# Nanobody variants against the Stress responsive A/B Barrel Domain from Bauldia

The target is the Stress responsive A/B Barrel Domain from Bauldia, and the binder is a nanobody. Residues are numbered sequentially along each chain as shown.

Target sequence: MHTHTVFFWLKDDVDESGSEAFWKGLDLLTREPHVRDRRIGKPAATSRDVVDSTYACAIVLRFDDLSDHDAYQVSDEHQAFLDACLGMISRVQVYDVAETD

Starting nanobody: QVQLVESGGGLVQAGDSLRLSCAASGRTSSKYSMGWFRQALGKEREFVAVIDGQDGRTYYTDSVKGRFTISRDNAKNTVYLQMNSLKPEDTAVYYCARLLVVPEDESEYENQVDYWGQGTQVTVSS

In silico complex, binder last:
Amino acid sequence: MHTHTVFFWLKDDVDESGSEAFWKGLDLLTREPHVRDRRIGKPAATSRDVVDSTYACAIVLRFDDLSDHDAYQVSDEHQAFLDACLGMISRVQVYDVAETD
Amino acid sequence: QVQLVESGGGLVQAGDSLRLSCAASGRTSSKYSMGWFRQALGKEREFVAVIDGQDGRTYYTDSVKGRFTISRDNAKNTVYLQMNSLKPEDTAVYYCARLLVVPEDESEYENQVDYWGQGTQVTVSS
């Protein structure tokens, strides 16, 4: 099991309609057929100093293995997301977790 | 996957010019940003130049402004670094990189790199 977690920061000039388009783009992206499980959200209302709440959106995607994750990365759905949404993003942070058991 | 291959490095004298090339192959897109980083012996890798894939704006570290120019040819999937008025301090391995986005803070540029080239050596003798 491979977990792919992405945090997105949006550019300052992205307005409400741009934000709505970005969320629609994430919804379409995360329905890519190799994605086994998806979670999409925004910063929780927590305030401890160790918590980074500066991002706008997060996705947590689970894949059966690394090869399914690699297939997702080169998929038409992934390219469509880049074409529609990449211009709204100011920063990305990615964590890839290989589950051990 | 994407492969980045640098060329054009070499040994030159101070004041000379060099042009580095970086050919991208595989699943490429002009929407991604491209950049050059460098690492001198015993030092950490540092940002040199970036060209934003969204608007074509260029950014340079202070020590190379006015001397280096980044450009790209999307038809050839190639990015260039024209290096003029070279100084011994420019001696380093130069890496081509693809960036997902160009953040506002240049200290975060390296964190946005998803593919690195193998590097090409530039040596500037006095």

Every structure, contact and verdict on binding below was computed as a judgement of interface quality; none has been tested in the laboratory.

## CDR1 and CDR2 beside the target's helices

In this binder, p.Ser29Asp was predicted not to alter binding noticeably. Residue 29 sits in CDR1, where the original serine only grazed the target's Gln79, a helix residue. The aspartate formed a hydrogen bond with Gln79, but it also brought a negative charge close to the target's Asp83. The new bond and the like-charge proximity may roughly have offset each other. The starting nanobody remained the best design so far, with Ser29 in place.

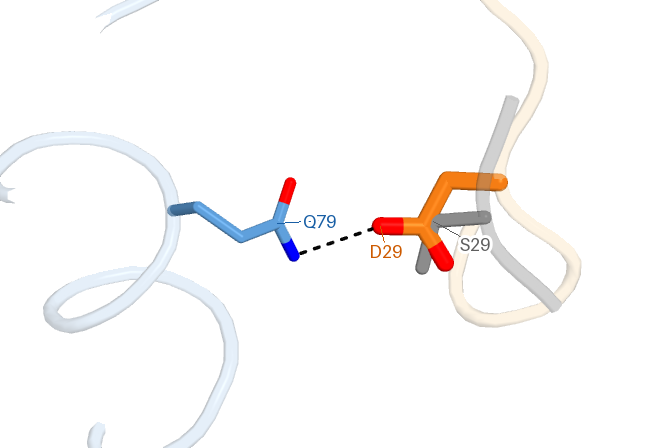
Close-up of p.Ser29Asp, with the old side chain in gray, the new one in orange and the target's Gln79 in blue. Only one of the repeated predictions is pictured each time, with dashes for its possible hydrogen bonds; only those that persist from model to model count as bonds in the text.

It was through p.Gln54Arg that the binder was modified next, and its predicted affinity for the target fell sharply. Gln54 belongs to CDR2 and had rested against Leu86 and Gly87, at the end of a target helix. With arginine there, the model could not settle on a reliable arrangement of the two proteins, so no replacement contacts can be read from it. A plausible reason is that the longer, positively charged side chain suited this spot less well than the neutral glutamine. The swap was dropped.

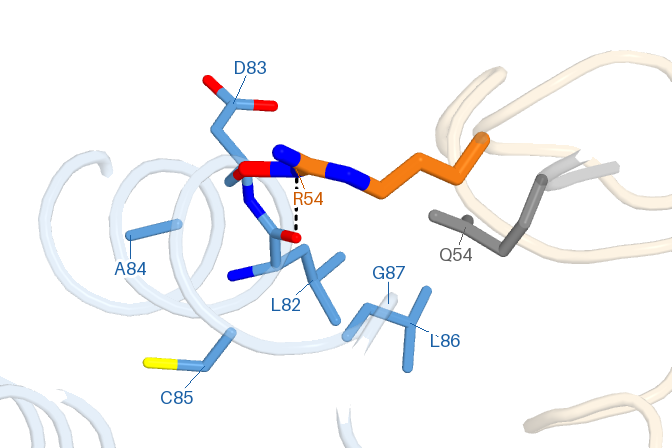
Close-up of p.Gln54Arg, with target residues Leu82, Asp83, Ala84, Cys85, Leu86 and Gly87 drawn.

## CDR3 at the strand and CDR1 at Val74

With p.Leu100Glu, predicted binding weakened by a large margin. Leu100 is a CDR3 residue, and its greasy side chain had sat against Val92 on a target strand. The glutamate variant gave no dependable placement of the binder. Putting a negative charge where one hydrophobic side chain had met another probably cost the design that contact. Leu100 was kept.

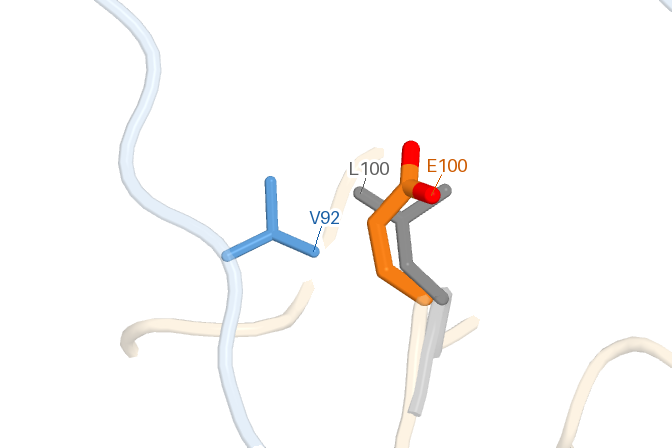
Close-up of p.Leu100Glu, with the target's Val92 drawn.

Evaluated next was p.Arg27Glu. This binder was predicted to bind more strongly than the best design so far, a clear gain. In CDR1, Arg27 had lain against the target's Val74 and hydrogen-bonded to the backbone of Val74 and Ser75. Glu27 kept the contact with Val74 but lost those hydrogen bonds. The listed contacts therefore do not explain the improvement; on their own they would have suggested the reverse. Glu27 was carried forward into the new best design.

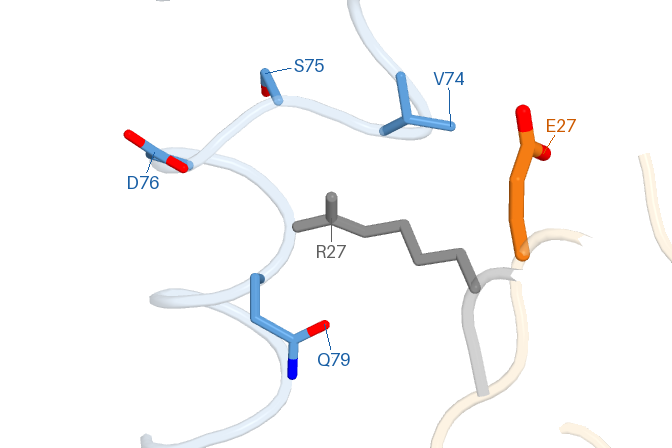
Close-up of p.Arg27Glu, with target residues Val74, Ser75, Asp76 and Gln79 drawn.

Next to the best design so far, the p.Asn111Gln variant was predicted to bind the target better, again by a clear step. Asn111, in CDR3, had made no lasting contact with the target. Gln111 hydrogen-bonded to the backbone of Val92 and to Gln93, both on the strand, while the neighbouring Gln112 of the binder also came to rest against Val92. Glutamine has the same amide group as asparagine on a longer side chain, and that extra reach may have brought the strand within range. Gln111 joined Glu27 in the best design.

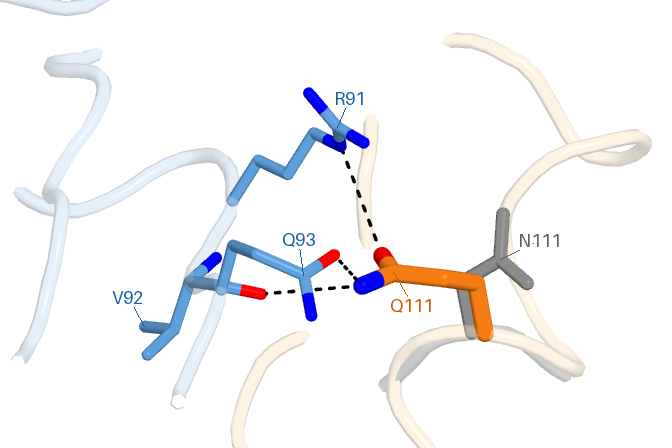
Close-up of p.Asn111Gln, with target residues Arg91, Val92 and Gln93 drawn.

## The CDR3 stretch facing Ser90 to Val92

Modelling suggested that, upon p.Val102Trp, the binder lost much of its affinity for the target. Val102 had made only a marginal approach to the target's Ser90. After the swap, the position of the binder on the target became uncertain. The old contact was too slight to account for so large a drop, but tryptophan is far bulkier than valine, and this part of CDR3 may have had no room for it. Val102 was retained.

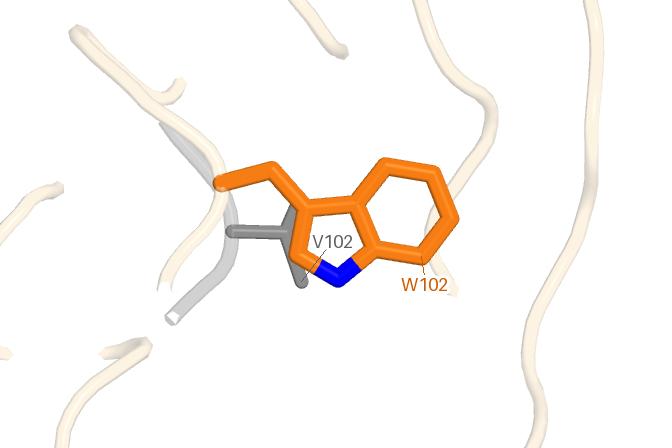
Close-up of p.Val102Trp; no target residue is close enough to be drawn.

In this binder, p.Gln112Asn was predicted to reduce binding severely. Gln112 had lain against Arg91 and Val92 and hydrogen-bonded to the backbone of Val92. Asparagine preserved the chemistry but shortened the side chain, and the modelled complex no longer held a trustworthy arrangement. The likeliest reading is that asparagine was too short to do glutamine's work here. The best design kept Gln112.

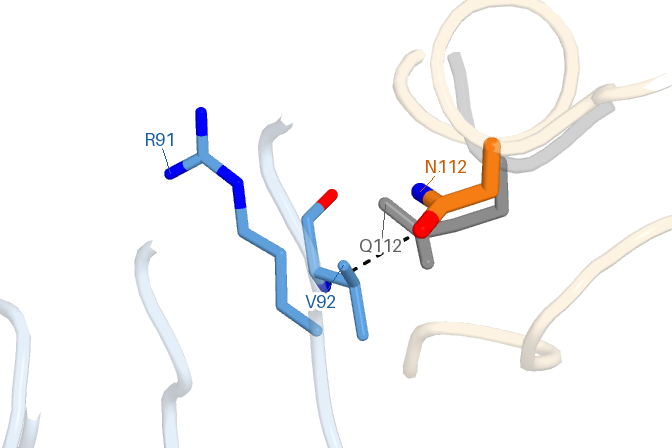
Close-up of p.Gln112Asn, with target residues Arg91 and Val92 drawn.

It was through p.Val101Tyr that the binder was modified next, and its predicted affinity for the target fell heavily. Val101 had nestled against Leu86, Ile89 and Arg91, linking the end of the helix to the strand. With tyrosine, the model offered no reliable pose. The larger aromatic ring was probably too big for a place that valine had filled. Val101 stayed.

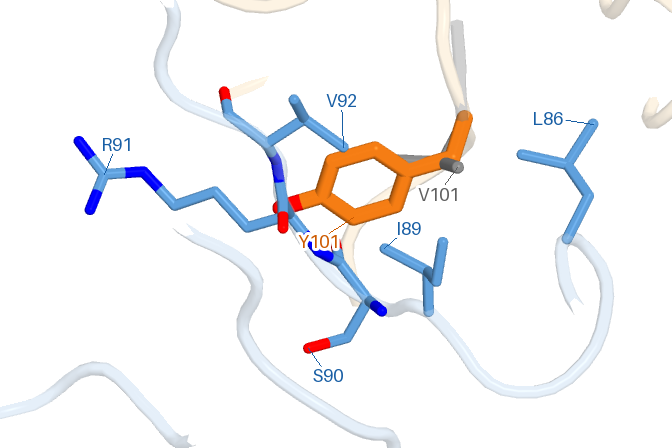
Close-up of p.Val101Tyr, the variant laid onto the earlier design's pose, with target residues Leu86, Ile89, Ser90, Arg91 and Val92 drawn.

## Gly87, Ser90 and Val74 revisited

With p.Gln54Arg, now made alongside Glu27 and Gln111, predicted binding again weakened greatly. In this background Gln54 touched Leu86 and Gly87 and also hydrogen-bonded to the backbone of Gly87. Arg54 kept only its contact with Gly87, losing both Leu86 and the hydrogen bond. As before, the larger, charged side chain seems a poor substitute for glutamine. Gln54 was kept.

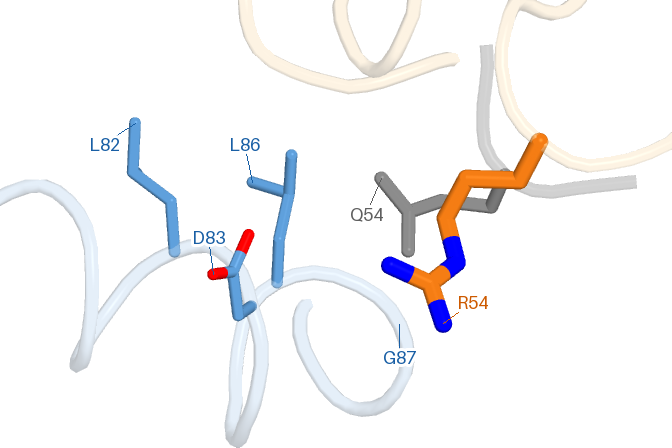
Close-up of p.Gln54Arg in the updated design, with target residues Leu82, Asp83, Leu86 and Gly87 drawn.

Evaluated next was p.Pro103Val. This binder was predicted to bind much more weakly than the best design so far. Pro103, in CDR3, had come only marginally near Ser90, and the valine variant yielded no well-defined complex. Such a minor contact cannot explain the size of the loss. Proline restricts the backbone in a way valine does not, so the swap may have disturbed the loop's shape, though the contacts do not show this. Pro103 remained.

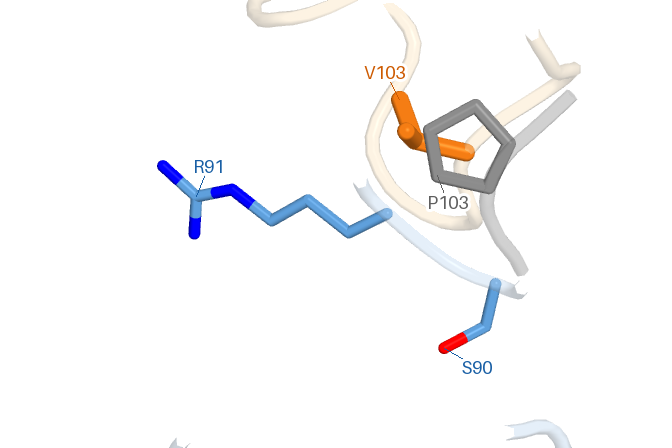
Close-up of p.Pro103Val, with target residues Ser90 and Arg91 drawn.

Next to the best design so far, the p.Glu27Met variant was predicted to bind the target far worse. Glu27 had rested on Val74; Met27 found no stable partner on the target. Elsewhere, the binder's Lys31 lost its contact with Asp83, and Gln54 lost its hydrogen bond to the backbone of Gly87. Although methionine is hydrophobic, like Val74, that likeness evidently did not secure the contact in the model. Glu27 was retained.

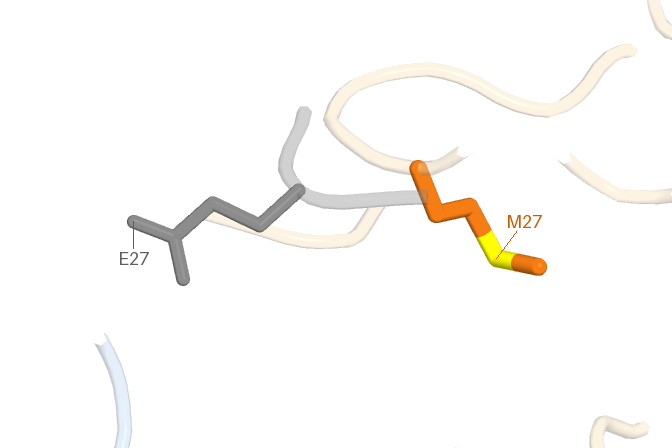
Close-up of p.Glu27Met, the old binder laid onto the new pose; no target residue is close enough to be drawn.

## Residue 31, and CDR3 again

Modelling suggested that, upon p.Lys31Ser, the binder gained affinity for the target, a clear improvement. Lys31, in CDR1, had lain against Asp83. Ser31 gave up that contact, instead hydrogen-bonding to Gln79 and resting against Leu82, both on the helix. A small polar side chain may simply have fitted closer to this surface than the long lysine. Ser31 was carried forward.

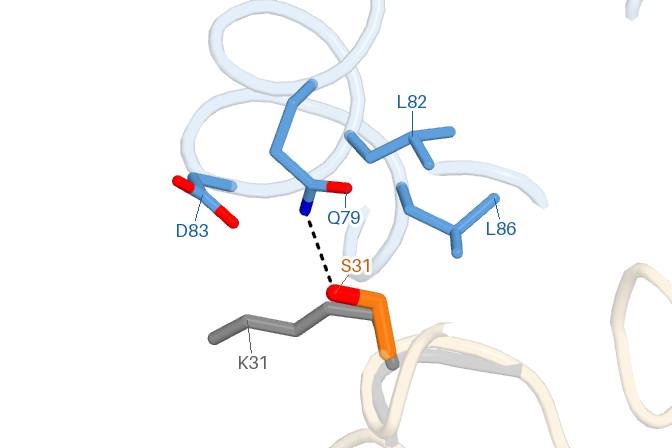
Close-up of p.Lys31Ser, with target residues Gln79, Leu82, Asp83 and Leu86 drawn.

In this binder, p.Pro103Leu was predicted to reduce binding drastically. Proline's contact with Ser90 was still marginal, and leucine left the modelled complex without a dependable arrangement. As with valine, the loss of proline's backbone restriction is a possible cause, but the contacts cannot confirm it. Pro103 was kept once more.

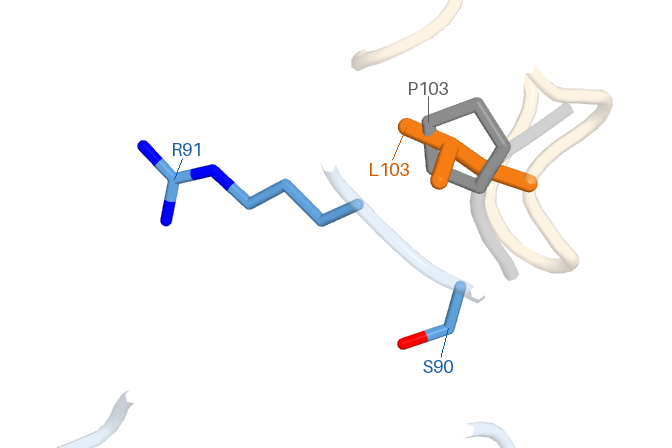
Close-up of p.Pro103Leu, with target residues Ser90 and Arg91 drawn.

It was through p.Leu100Ile that the binder was modified next, and its predicted affinity for the target rose clearly. Leu100 had sat against Val92, and Ile100 did the same. Both are hydrophobic and of equal size, differing only in where the side chain branches. The contact is thus preserved, but nothing in it explains why isoleucine was favored. Ile100 joined Glu27, Ser31 and Gln111 in the best design.

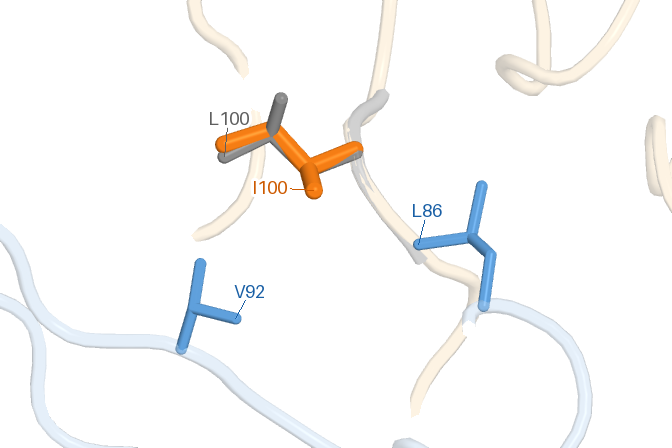
Close-up of p.Leu100Ile, with target residues Leu86 and Val92 drawn.

## CDR1 on the helix and the edge of CDR3

With p.Ser29Arg, predicted binding weakened. Ser29 now hydrogen-bonded to Gln79. Arg29 reached further, hydrogen-bonding to His78, Gln79 and the backbone of Gln73 and lying against Leu82. Yet Ser31 lost both its hydrogen bond to Gln79 and its contact with Leu82. The bulky arginine may have displaced its smaller neighbour, so that new contacts came at the expense of established ones. Ser29 was kept.

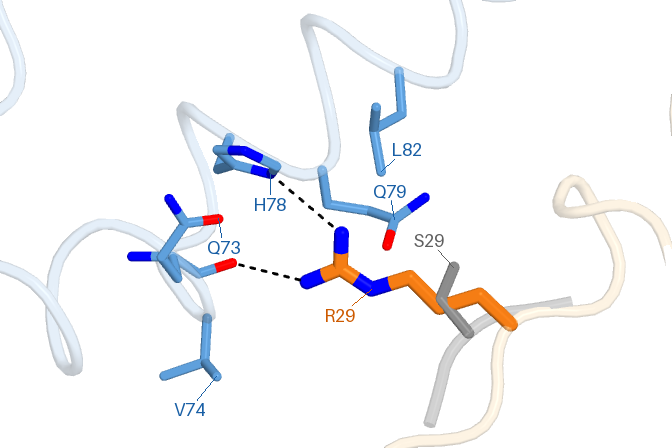
Close-up of p.Ser29Arg, with target residues Gln73, Val74, His78, Gln79 and Leu82 drawn.

Evaluated next was p.Glu108Tyr. This binder was predicted to bind about as strongly as the best design so far. Glu108, in CDR3, had scarcely met Arg91, whereas Tyr108 lay firmly against it. Meanwhile, Val101 lost its contact with Ser90. The gain and the loss may have balanced. The design kept Glu108.

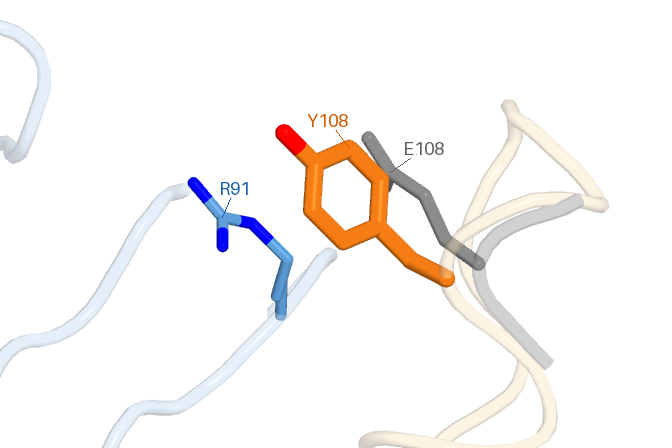
Close-up of p.Glu108Tyr, with the target's Arg91 drawn.

Next to the best design so far, the p.Val101Tyr variant was predicted to bind the target far worse, as it had in the earlier background. Val101 now touched Ser90 as well as Leu86, Ile89 and Arg91. Tyrosine again left the placement of the binder unresolved, consistent with a site that does not accept the larger aromatic side chain. Val101 was retained.

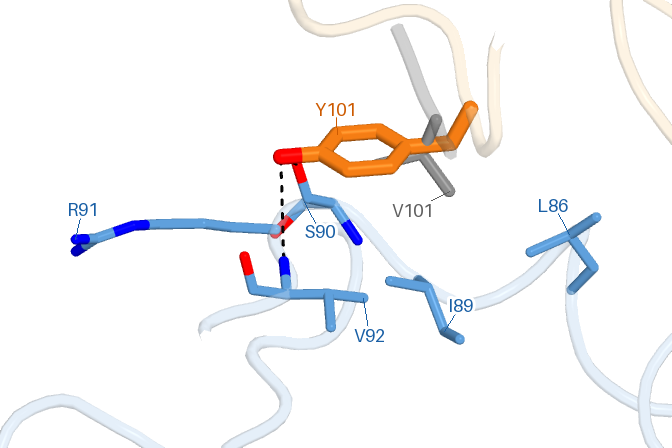
Close-up of p.Val101Tyr in the updated design, with target residues Leu86, Ile89, Ser90, Arg91 and Val92 drawn.

Modelling suggested that, upon p.Ser31Asn, the binder broadly retained its affinity for the target. Asn31 kept the contact with Leu82 but exchanged the hydrogen bond to Gln79 for one to Asp83. Both side chains are small and polar, and one hydrogen bond seems to have stood in for the other. Ser31 stayed in the best design.

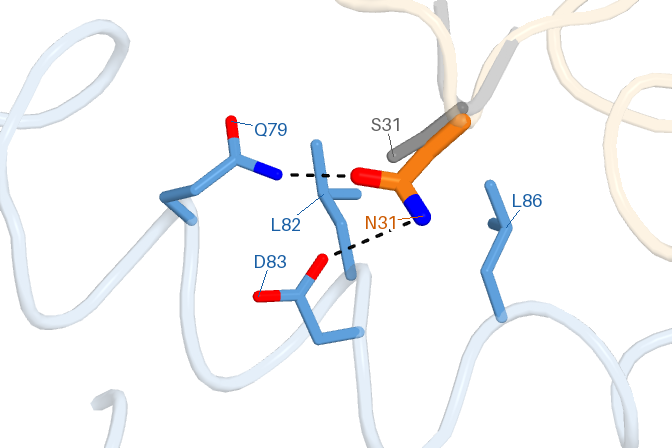
Close-up of p.Ser31Asn, with target residues Gln79, Leu82, Asp83 and Leu86 drawn.

In this binder, p.Glu27Trp was predicted to reduce binding severely. Trp27 lost the contact with Val74, and Ser31 lost its hold on Gln79 and Leu82. The binder's Glu108 gained a salt bridge with the target's Arg91, but that did not rescue the prediction. The large aromatic side chain probably could not be accommodated where glutamate had been. Glu27 remained.

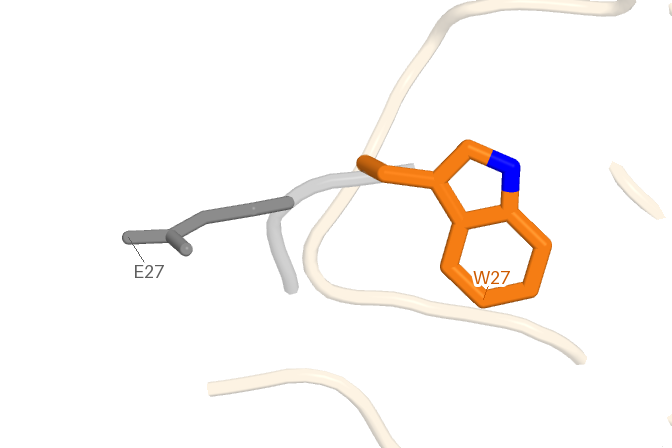
Close-up of p.Glu27Trp, the old binder laid onto the new pose; no target residue is close enough to be drawn.

The overall best was therefore the design carrying p.Arg27Glu, p.Asn111Gln, p.Lys31Ser and p.Leu100Ile, predicted to bind far better than the starting nanobody.

Best design: QVQLVESGGGLVQAGDSLRLSCAASGETSSSYSMGWFRQALGKEREFVAVIDGQDGRTYYTDSVKGRFTISRDNAKNTVYLQMNSLKPEDTAVYYCARLIVVPEDESEYEQQVDYWGQGTQVTVSS

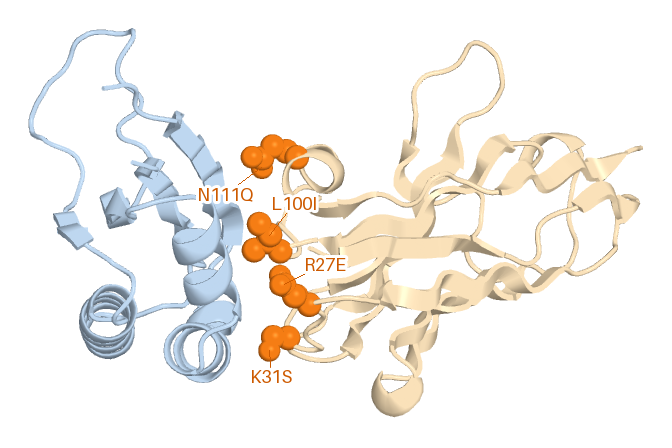
The whole final complex, with the target in pale blue, the binder in pale orange and the side chains that differ from the start shown as orange spheres.

## What this target wants from a binder

The predictions favor a CDR3 that fits closely against the strand from Ser90 to Gln93. Position 100 wants a hydrophobic side chain against Val92: isoleucine was preferred to leucine, and glutamate fared badly. Position 101 wants compact valine between Leu86, Ile89 and the strand, not tyrosine. Positions 111 and 112 both favor glutamine over the shorter asparagine, with hydrogen bonds to the backbone of Val92. Pro103 and Val102 are best left alone despite their slight contacts, although the reason is less certain. Position 108 appears more tolerant, accepting glutamate or tyrosine.

On the helical side, the predictions favor small polar residues in CDR1. Serine or asparagine served at position 31, near Gln79, Leu82 and Asp83; at position 29, serine and aspartate were comparable, while arginine did worse. Position 27 favored glutamate beside Val74 over arginine, methionine and tryptophan, though its advantage over arginine is unexplained. In CDR2, neutral Gln54 should be kept against Leu86 and Gly87, since arginine failed in both backgrounds.

Two contacts were never tested by substitution: Tyr32 against Leu82, and Glu104, whose negative charge lies close to the target's Asp12. The first looks worth preserving; the second is a possible weakness. Above all, the predictions warn against adding bulk or charge where a snug neutral side chain already fits, and against counting new contacts without checking which old ones they displace.